Student: How does a nanobody grip a surface where oily side chains, charges and exposed backbone lie side by side? The target is an ASCH domain-containing protein from Chlamydomonadales.

Target: MSEPSTTEGAAAAPPAPGGAAPRPPLFRDSSLMPTYLELIRSGAKTVEGRIRAGKWADVIPGDTFRFVSTTDAGVSVCCRATSVRQYDSFRAMLEGEGLQACLPGVSEVAQGVEVYRSIPGYREREAAEGVVAVGLQLLPPQEEEEGQEEQ

Starting nanobody: DVQLVESGGGLVQPGGSLRLSCAASGFTTIYTVLGWFRQAPGKEREFIGAIFFYGGKAYYADSEQGRFTISRDNSKNTLYLQMNSLRPEDTAVYYCAKFSPSEDVKLEASSVDYWGQGTLVTVSS

Modelled complex:
Amino acid sequence: MSEPSTTEGAAAAPPAPGGAAPRPPLFRDSSLMPTYLELIRSGAKTVEGRIRAGKWADVIPGDTFRFVSTTDAGVSVCCRATSVRQYDSFRAMLEGEGLQACLPGVSEVAQGVEVYRSIPGYREREAAEGVVAVGLQLLPPQEEEEGQEEQ
Amino acid sequence: DVQLVESGGGLVQPGGSLRLSCAASGFTTIYTVLGWFRQAPGKEREFIGAIFFYGGKAYYADSEQGRFTISRDNSKNTLYLQMNSLRPEDTAVYYCAKFSPSEDVKLEASSVDYWGQGTLVTVSS
């Protein structure tokens, strides 16, 4: 008797294919203190960690960012998001992404967690909203008139 | 237990020079921004400049034009302000400040985590 000992097949219909294309990549502005800008420019910092809120809750790979210096509006770096991962905490993020990728020069994960949690409001928001890790690829400076003066 | 202790203030003649020091302790240093503010009598605290541990670059208020130099000795965790060509309007209490390590904080008084006690500089005309 080929009993329905295999009736585990009452599975729900297979998930619909995710047929919708992802949204087109967006361009975003943000700000950074010069220390972080310089670390990104040098290639030492390759992951940006943020509270998963606002625009950071909506990032997808392919989005681009212009990070403008908080001390000099004429200084910026442009990056493309190469990966987006969510974590329940900054500790989980630092362990998962790598401490040096997020916070170059910090020797212990606990010190790295302290960097984030010392930001006003972040301890509470970390627990309530979680964290997003965005992998960064440094881009050349933005070219606003590419089709006009390009030779 | 962050501590910022300024020293080196005093009376100086117009045109003179003075070097202020700020001994800092009690915090993780690599993402720390340290800076100087001053407060003249009857005025609000005015940003002078700041220096970053990583990269070592100093940034100055737009109004500051070359008379003051900020430096940092990371081995001693000490911040310096070298003031040259002093004028009577430089008379103020000078404060060492530690900024929040936030990635997007602006260098202004509202972003300061900890203040030193201040050291008085008097430029006598």

Tutor: It has to bury surface without stranding polar groups away from water. All structures and outcomes here are computed, not measured. Numbering is sequential along each chain, and the baseline is the best design so far.

Student: In CDR3, the binder's Pro101 touches target Val115 and Ile119, and its backbone hydrogen-bonds to target Tyr36. Does Pro101Tyr improve predicted binding?

Tutor: No, it declines. There is no reliable pose for the tyrosine, so contacts cannot explain why.

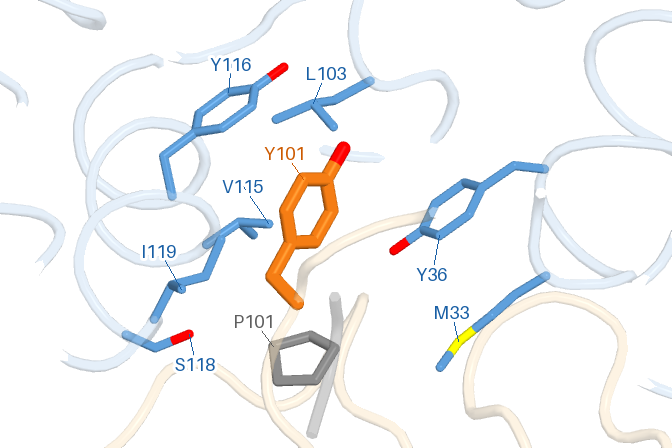
Pro101Tyr near target Tyr36, Val115 and Ile119, with the old side chain gray, the new one orange and target residues blue. Only one of the repeated predictions is pictured each time, with dashes for its possible hydrogen bonds; the description keeps to bonds found in a majority of the models.

Student: The binder's Glu103 touches target Leu32 and Tyr36, pairs backbones with Met33, and salt-bridges Lys45 and Arg50 near Glu48. Does Glu103Phe at least match the baseline?

Tutor: Yes, it far surpasses it in the predictions and becomes the baseline. The ring contacts target Leu32, Tyr36, Arg50, Tyr116, Ile119 and Tyr122, and the backbone bond survives. Hydrophobic burial, perhaps with relief from Glu48's repulsion, seems to outweigh losing the salt bridges and some contacts elsewhere.

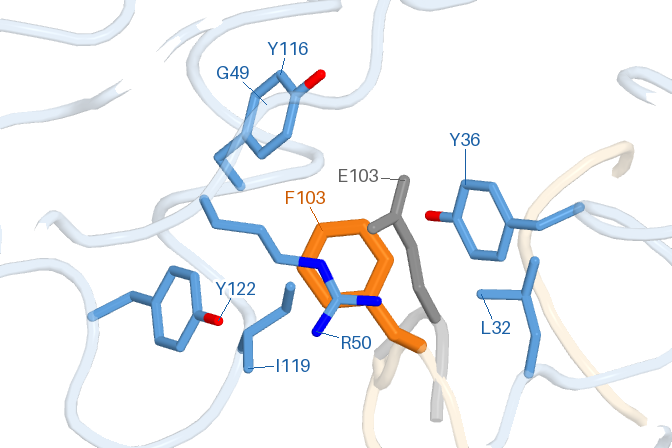
Glu103Phe among target Tyr36, Arg50, Tyr116 and Tyr122.

Student: With Phe103 in that pocket, is Phe103Pro a gain or a loss?

Tutor: Seemingly a large loss in modelled binding. Proline keeps the backbone bond but packs only against target Tyr36 and Ile119, probably leaving the pocket underfilled.

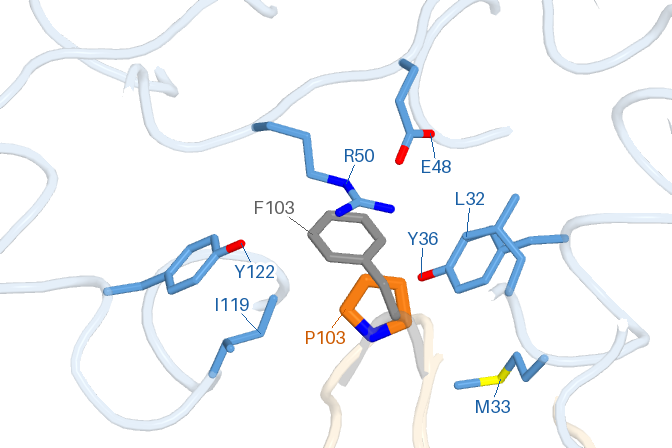
Phe103Pro near target Met33, Tyr36 and Ile119.

Student: In CDR1, Tyr31 contacts target Thr35, Tyr36, Leu39, Leu103, Val106 and Val115, and hydrogen-bonds to Pro104's backbone. Would Tyr31Val hurt the binder's grip?

Tutor: Yes, predicted binding weakens greatly. Valine reaches only target Val115, apparently too short for the rest.

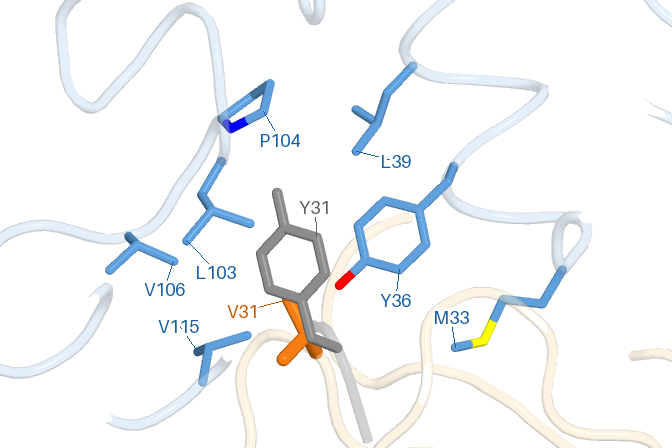
Tyr31Val near target Leu39, Pro104 and Val115.

Student: The binder's Pro101 now rests against target Ser118 and Ile119. Does binding rise with Pro101Asn?

Tutor: No, it is predicted to stay flat, so proline remains. Asparagine keeps both contacts and hydrogen-bonds to target Ser118, which may only repay the cost of shedding water.

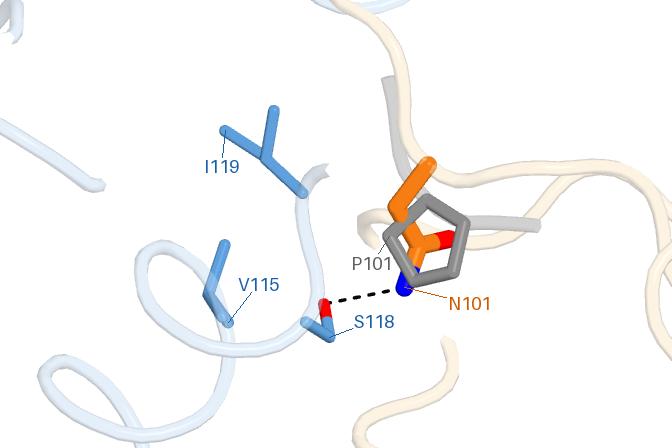
Pro101Asn beside target Ser118 and Ile119.

Student: The binder's Tyr31 offers both ring packing and that bond to target Pro104. Would Tyr31Phe mature affinity?

Tutor: No, it sharply erodes computed affinity. The ring keeps the same neighbours, but the hydrogen bond disappears, suggesting that the hydroxyl matters greatly.

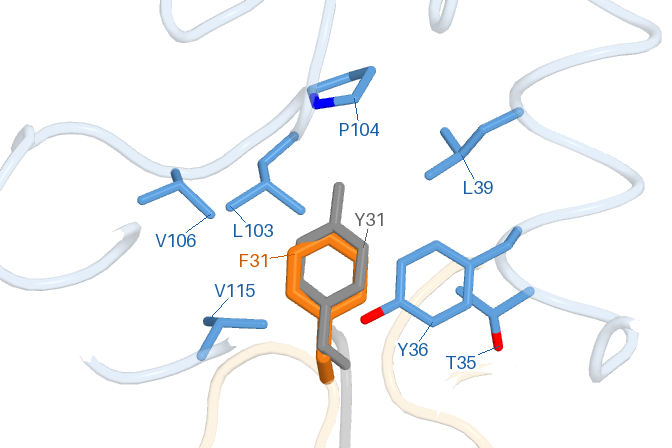
Tyr31Phe near target Tyr36, Leu103 and Pro104.

Student: In CDR2, Phe52 lies against target Met33, Pro34 and Thr71. Does Phe52Pro improve on the baseline?

Tutor: No, predicted binding is on a par, and phenylalanine stays. Proline only grazes target Thr35, but new contacts elsewhere, with target Gly105 and Val115, may compensate.

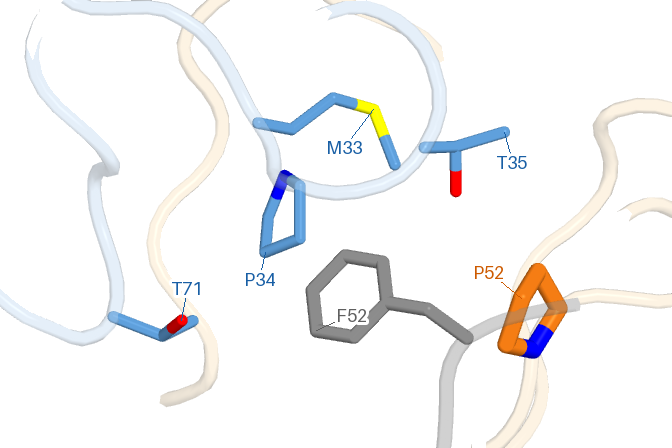
Phe52Pro near target Met33, Pro34, Thr35 and Thr71.

Student: CDR3's Ser100 just brushes target Pro120. Is the Ser100Leu variant at least as good as the baseline?

Tutor: Yes, it is predicted to match it, but is not carried forward. Leucine settles against Pro120, apparently too small a gain to matter.

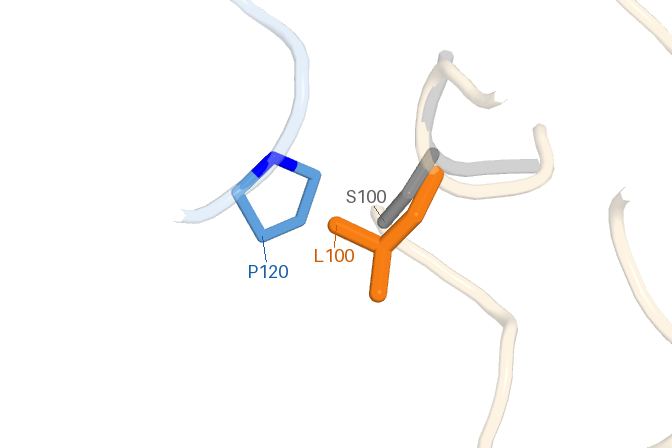
Ser100Leu beside target Pro120.

Student: CDR3's Val105 leans on target Met33. Is Val105Glu a gain or a loss?

Tutor: A loss, by the prediction. Glutamate hardly reaches target Met33 and Thr70, so it probably trades useful nonpolar contact for an unpartnered charge.

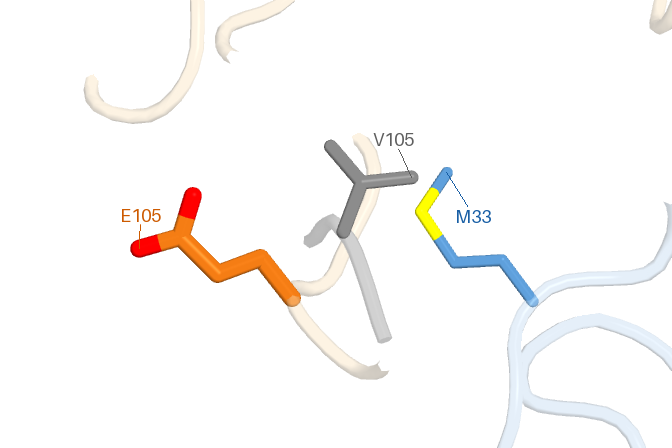
Val105Glu beside target Met33.

Student: CDR1's Thr29 has no lasting contact with the target. Would Thr29Asn hurt the grip?

Tutor: No, modelled binding improves, and this becomes the baseline. Asparagine only skims target Val115 and Ser118. The benefit may be indirect: binder Ile30 now meets target Gly105, and binder Tyr31 adds a hydrogen bond to the backbone of target Leu103.

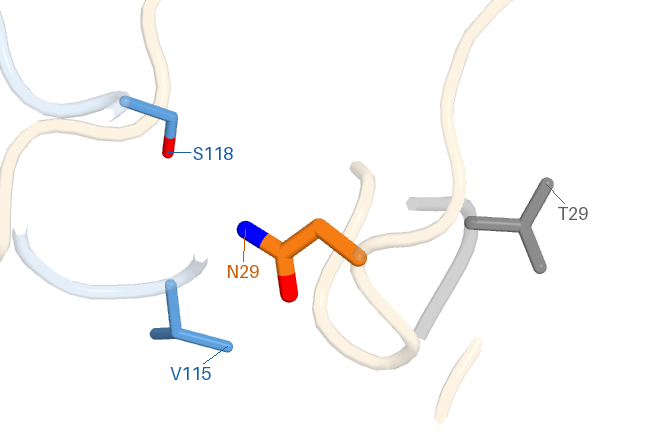
Thr29Asn near target Val115 and Ser118, with the old binder laid onto the new pose.

Student: CDR2's Gly55 also lacks a steady partner. Does binding rise with Gly55Leu?

Tutor: Yes, predicted binding rises, and leucine joins the baseline. It covers target Pro34, Thr35 and Glu38, probably extending the buried surface along that helix.

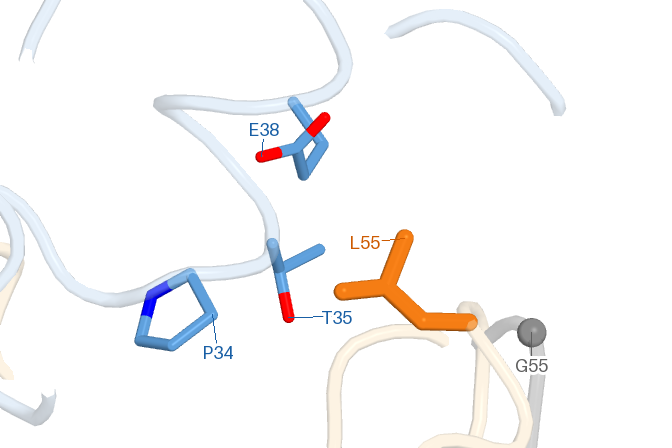
Gly55Leu beside target Pro34, Thr35 and Glu38.

Student: CDR3's Ser102 lightly touches target Met33, Ile119 and Pro120. Is Ser102Lys an affinity-maturing substitution?

Tutor: No, computed affinity stays flat, so serine remains. Lysine lies against target Pro120 but gains no salt bridge, which may be why it adds little.

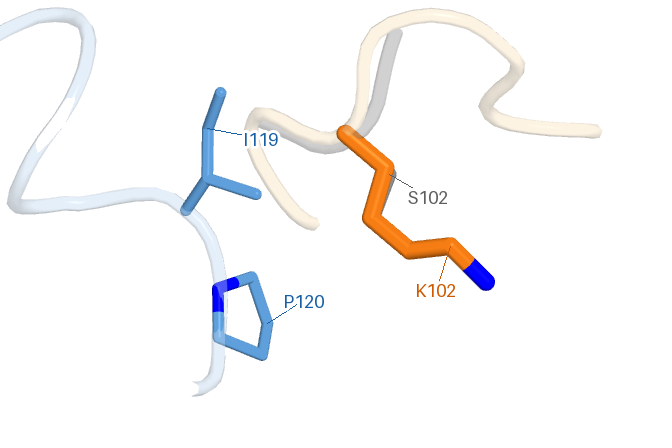
Ser102Lys near target Ile119 and Pro120.

Student: The binder's Tyr31 now contacts target Thr35, Tyr36, Leu39 and Leu103, bonding to the backbones of Leu103 and Pro104. Does Tyr31Ala improve binding?

Tutor: No, predicted binding declines. Alanine makes only glancing contact with target Met33, Tyr36 and Val115, and the missing ring and hydroxyl are the likely cause.

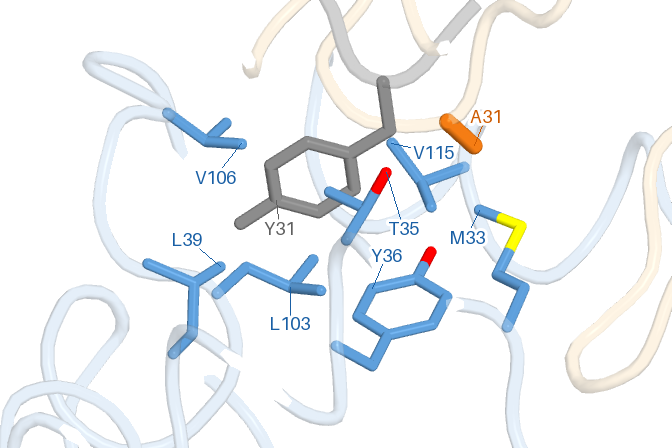
Tyr31Ala near target Tyr36, Leu39 and Leu103.

Student: The binder's Phe103 still occupies its tyrosine-lined pocket. Does Phe103Leu reach the baseline's standard?

Tutor: Yes, it matches it in the predictions, though phenylalanine stays. Leucine keeps the backbone bond to target Met33 and contacts Tyr36, Arg50 and Ile119. A sizeable hydrophobic group seems sufficient, aromatic or not.

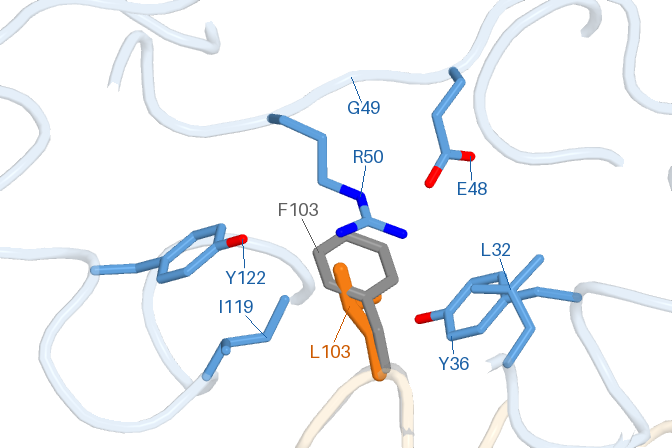
Phe103Leu among target Tyr36, Arg50 and Ile119.

Student: The binder's Pro101 now sits against target Ser118 alone. Is Pro101Met a gain or a loss?

Tutor: Seemingly neither; the prediction is a wash, and proline remains. Methionine also touches Ser118. Elsewhere, new polar bonds to target Asp72 and Ser118 may offset packing lost at Met33 and Thr71.

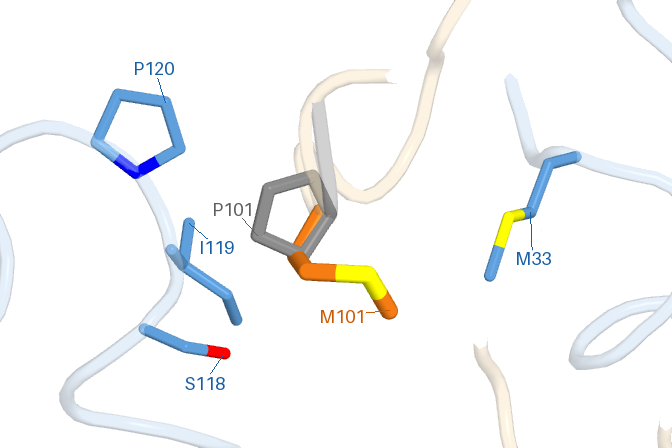
Pro101Met near target Ser118, Ile119 and Pro120.

Student: Given binder Tyr31's packing and its bonds to target Leu103 and Pro104, would Tyr31Arg hurt the grip?

Tutor: Yes, binding is expected to weaken greatly. Arginine still bonds to target Pro104 and touches Tyr36 and Val115, but loses Thr35, Leu39 and Leu103. A flexible, charged donor seems a poor replacement for a hydroxyl on a ring.

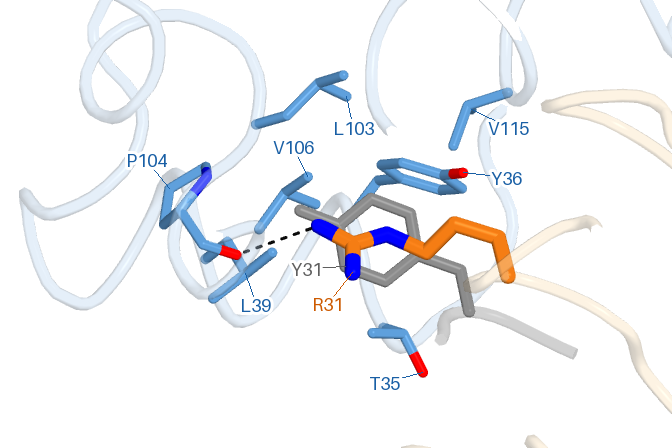
Tyr31Arg near target Tyr36, Pro104 and Val115.

Student: CDR1's Val33 contacts target Met33. Does binding rise with Val33Leu?

Tutor: No, predicted binding falls steeply. Leucine still touches the methionine, but binder Phe52 loses target Pro34 and Thr71, and binder Tyr31 loses target Thr35. The extra bulk may displace its neighbours.

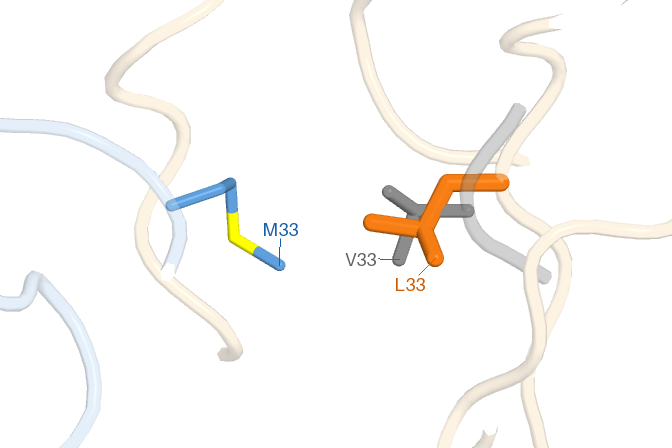
Val33Leu beside target Met33.

Student: Which design ranks best overall?

Tutor: Thr29Asn/Gly55Leu/Glu103Phe, which is predicted to bind far better than the start and has a confidently modelled interface.

Its sequence: DVQLVESGGGLVQPGGSLRLSCAASGFTNIYTVLGWFRQAPGKEREFIGAIFFYLGKAYYADSEQGRFTISRDNSKNTLYLQMNSLRPEDTAVYYCAKFSPSFDVKLEASSVDYWGQGTLVTVSS

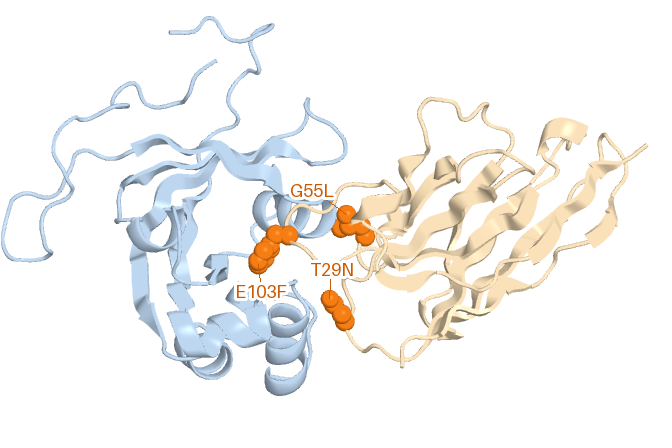
The whole final complex, with the target pale blue, the binder pale orange and side chains that differ from the start as orange spheres.

Student: What does this target want from a binder?

Tutor: The predictions favor two anchors on the binder. One is tyrosine at 31, its ring against target Tyr36 and Leu39 and its hydroxyl reaching the backbone of target Leu103 and Pro104. The other is phenylalanine or leucine at 103, among target Tyr36, Arg50 and Ile119.

Around them, they favor valines at binder positions 33 and 105 against target Met33, leucine at 55 on the neighbouring helix, and asparagine at 29. Binder positions 52, 100 and 102 tolerate the substitutions tried, while 101 accepts asparagine or methionine but fares worse with tyrosine.

They argue against replacing binder Tyr31, even with phenylalanine, against enlarging Val33 to leucine, and against proline at 103 or glutamate at 103 or 105. At 103, hydrophobic fit is favored even though salt bridges are available.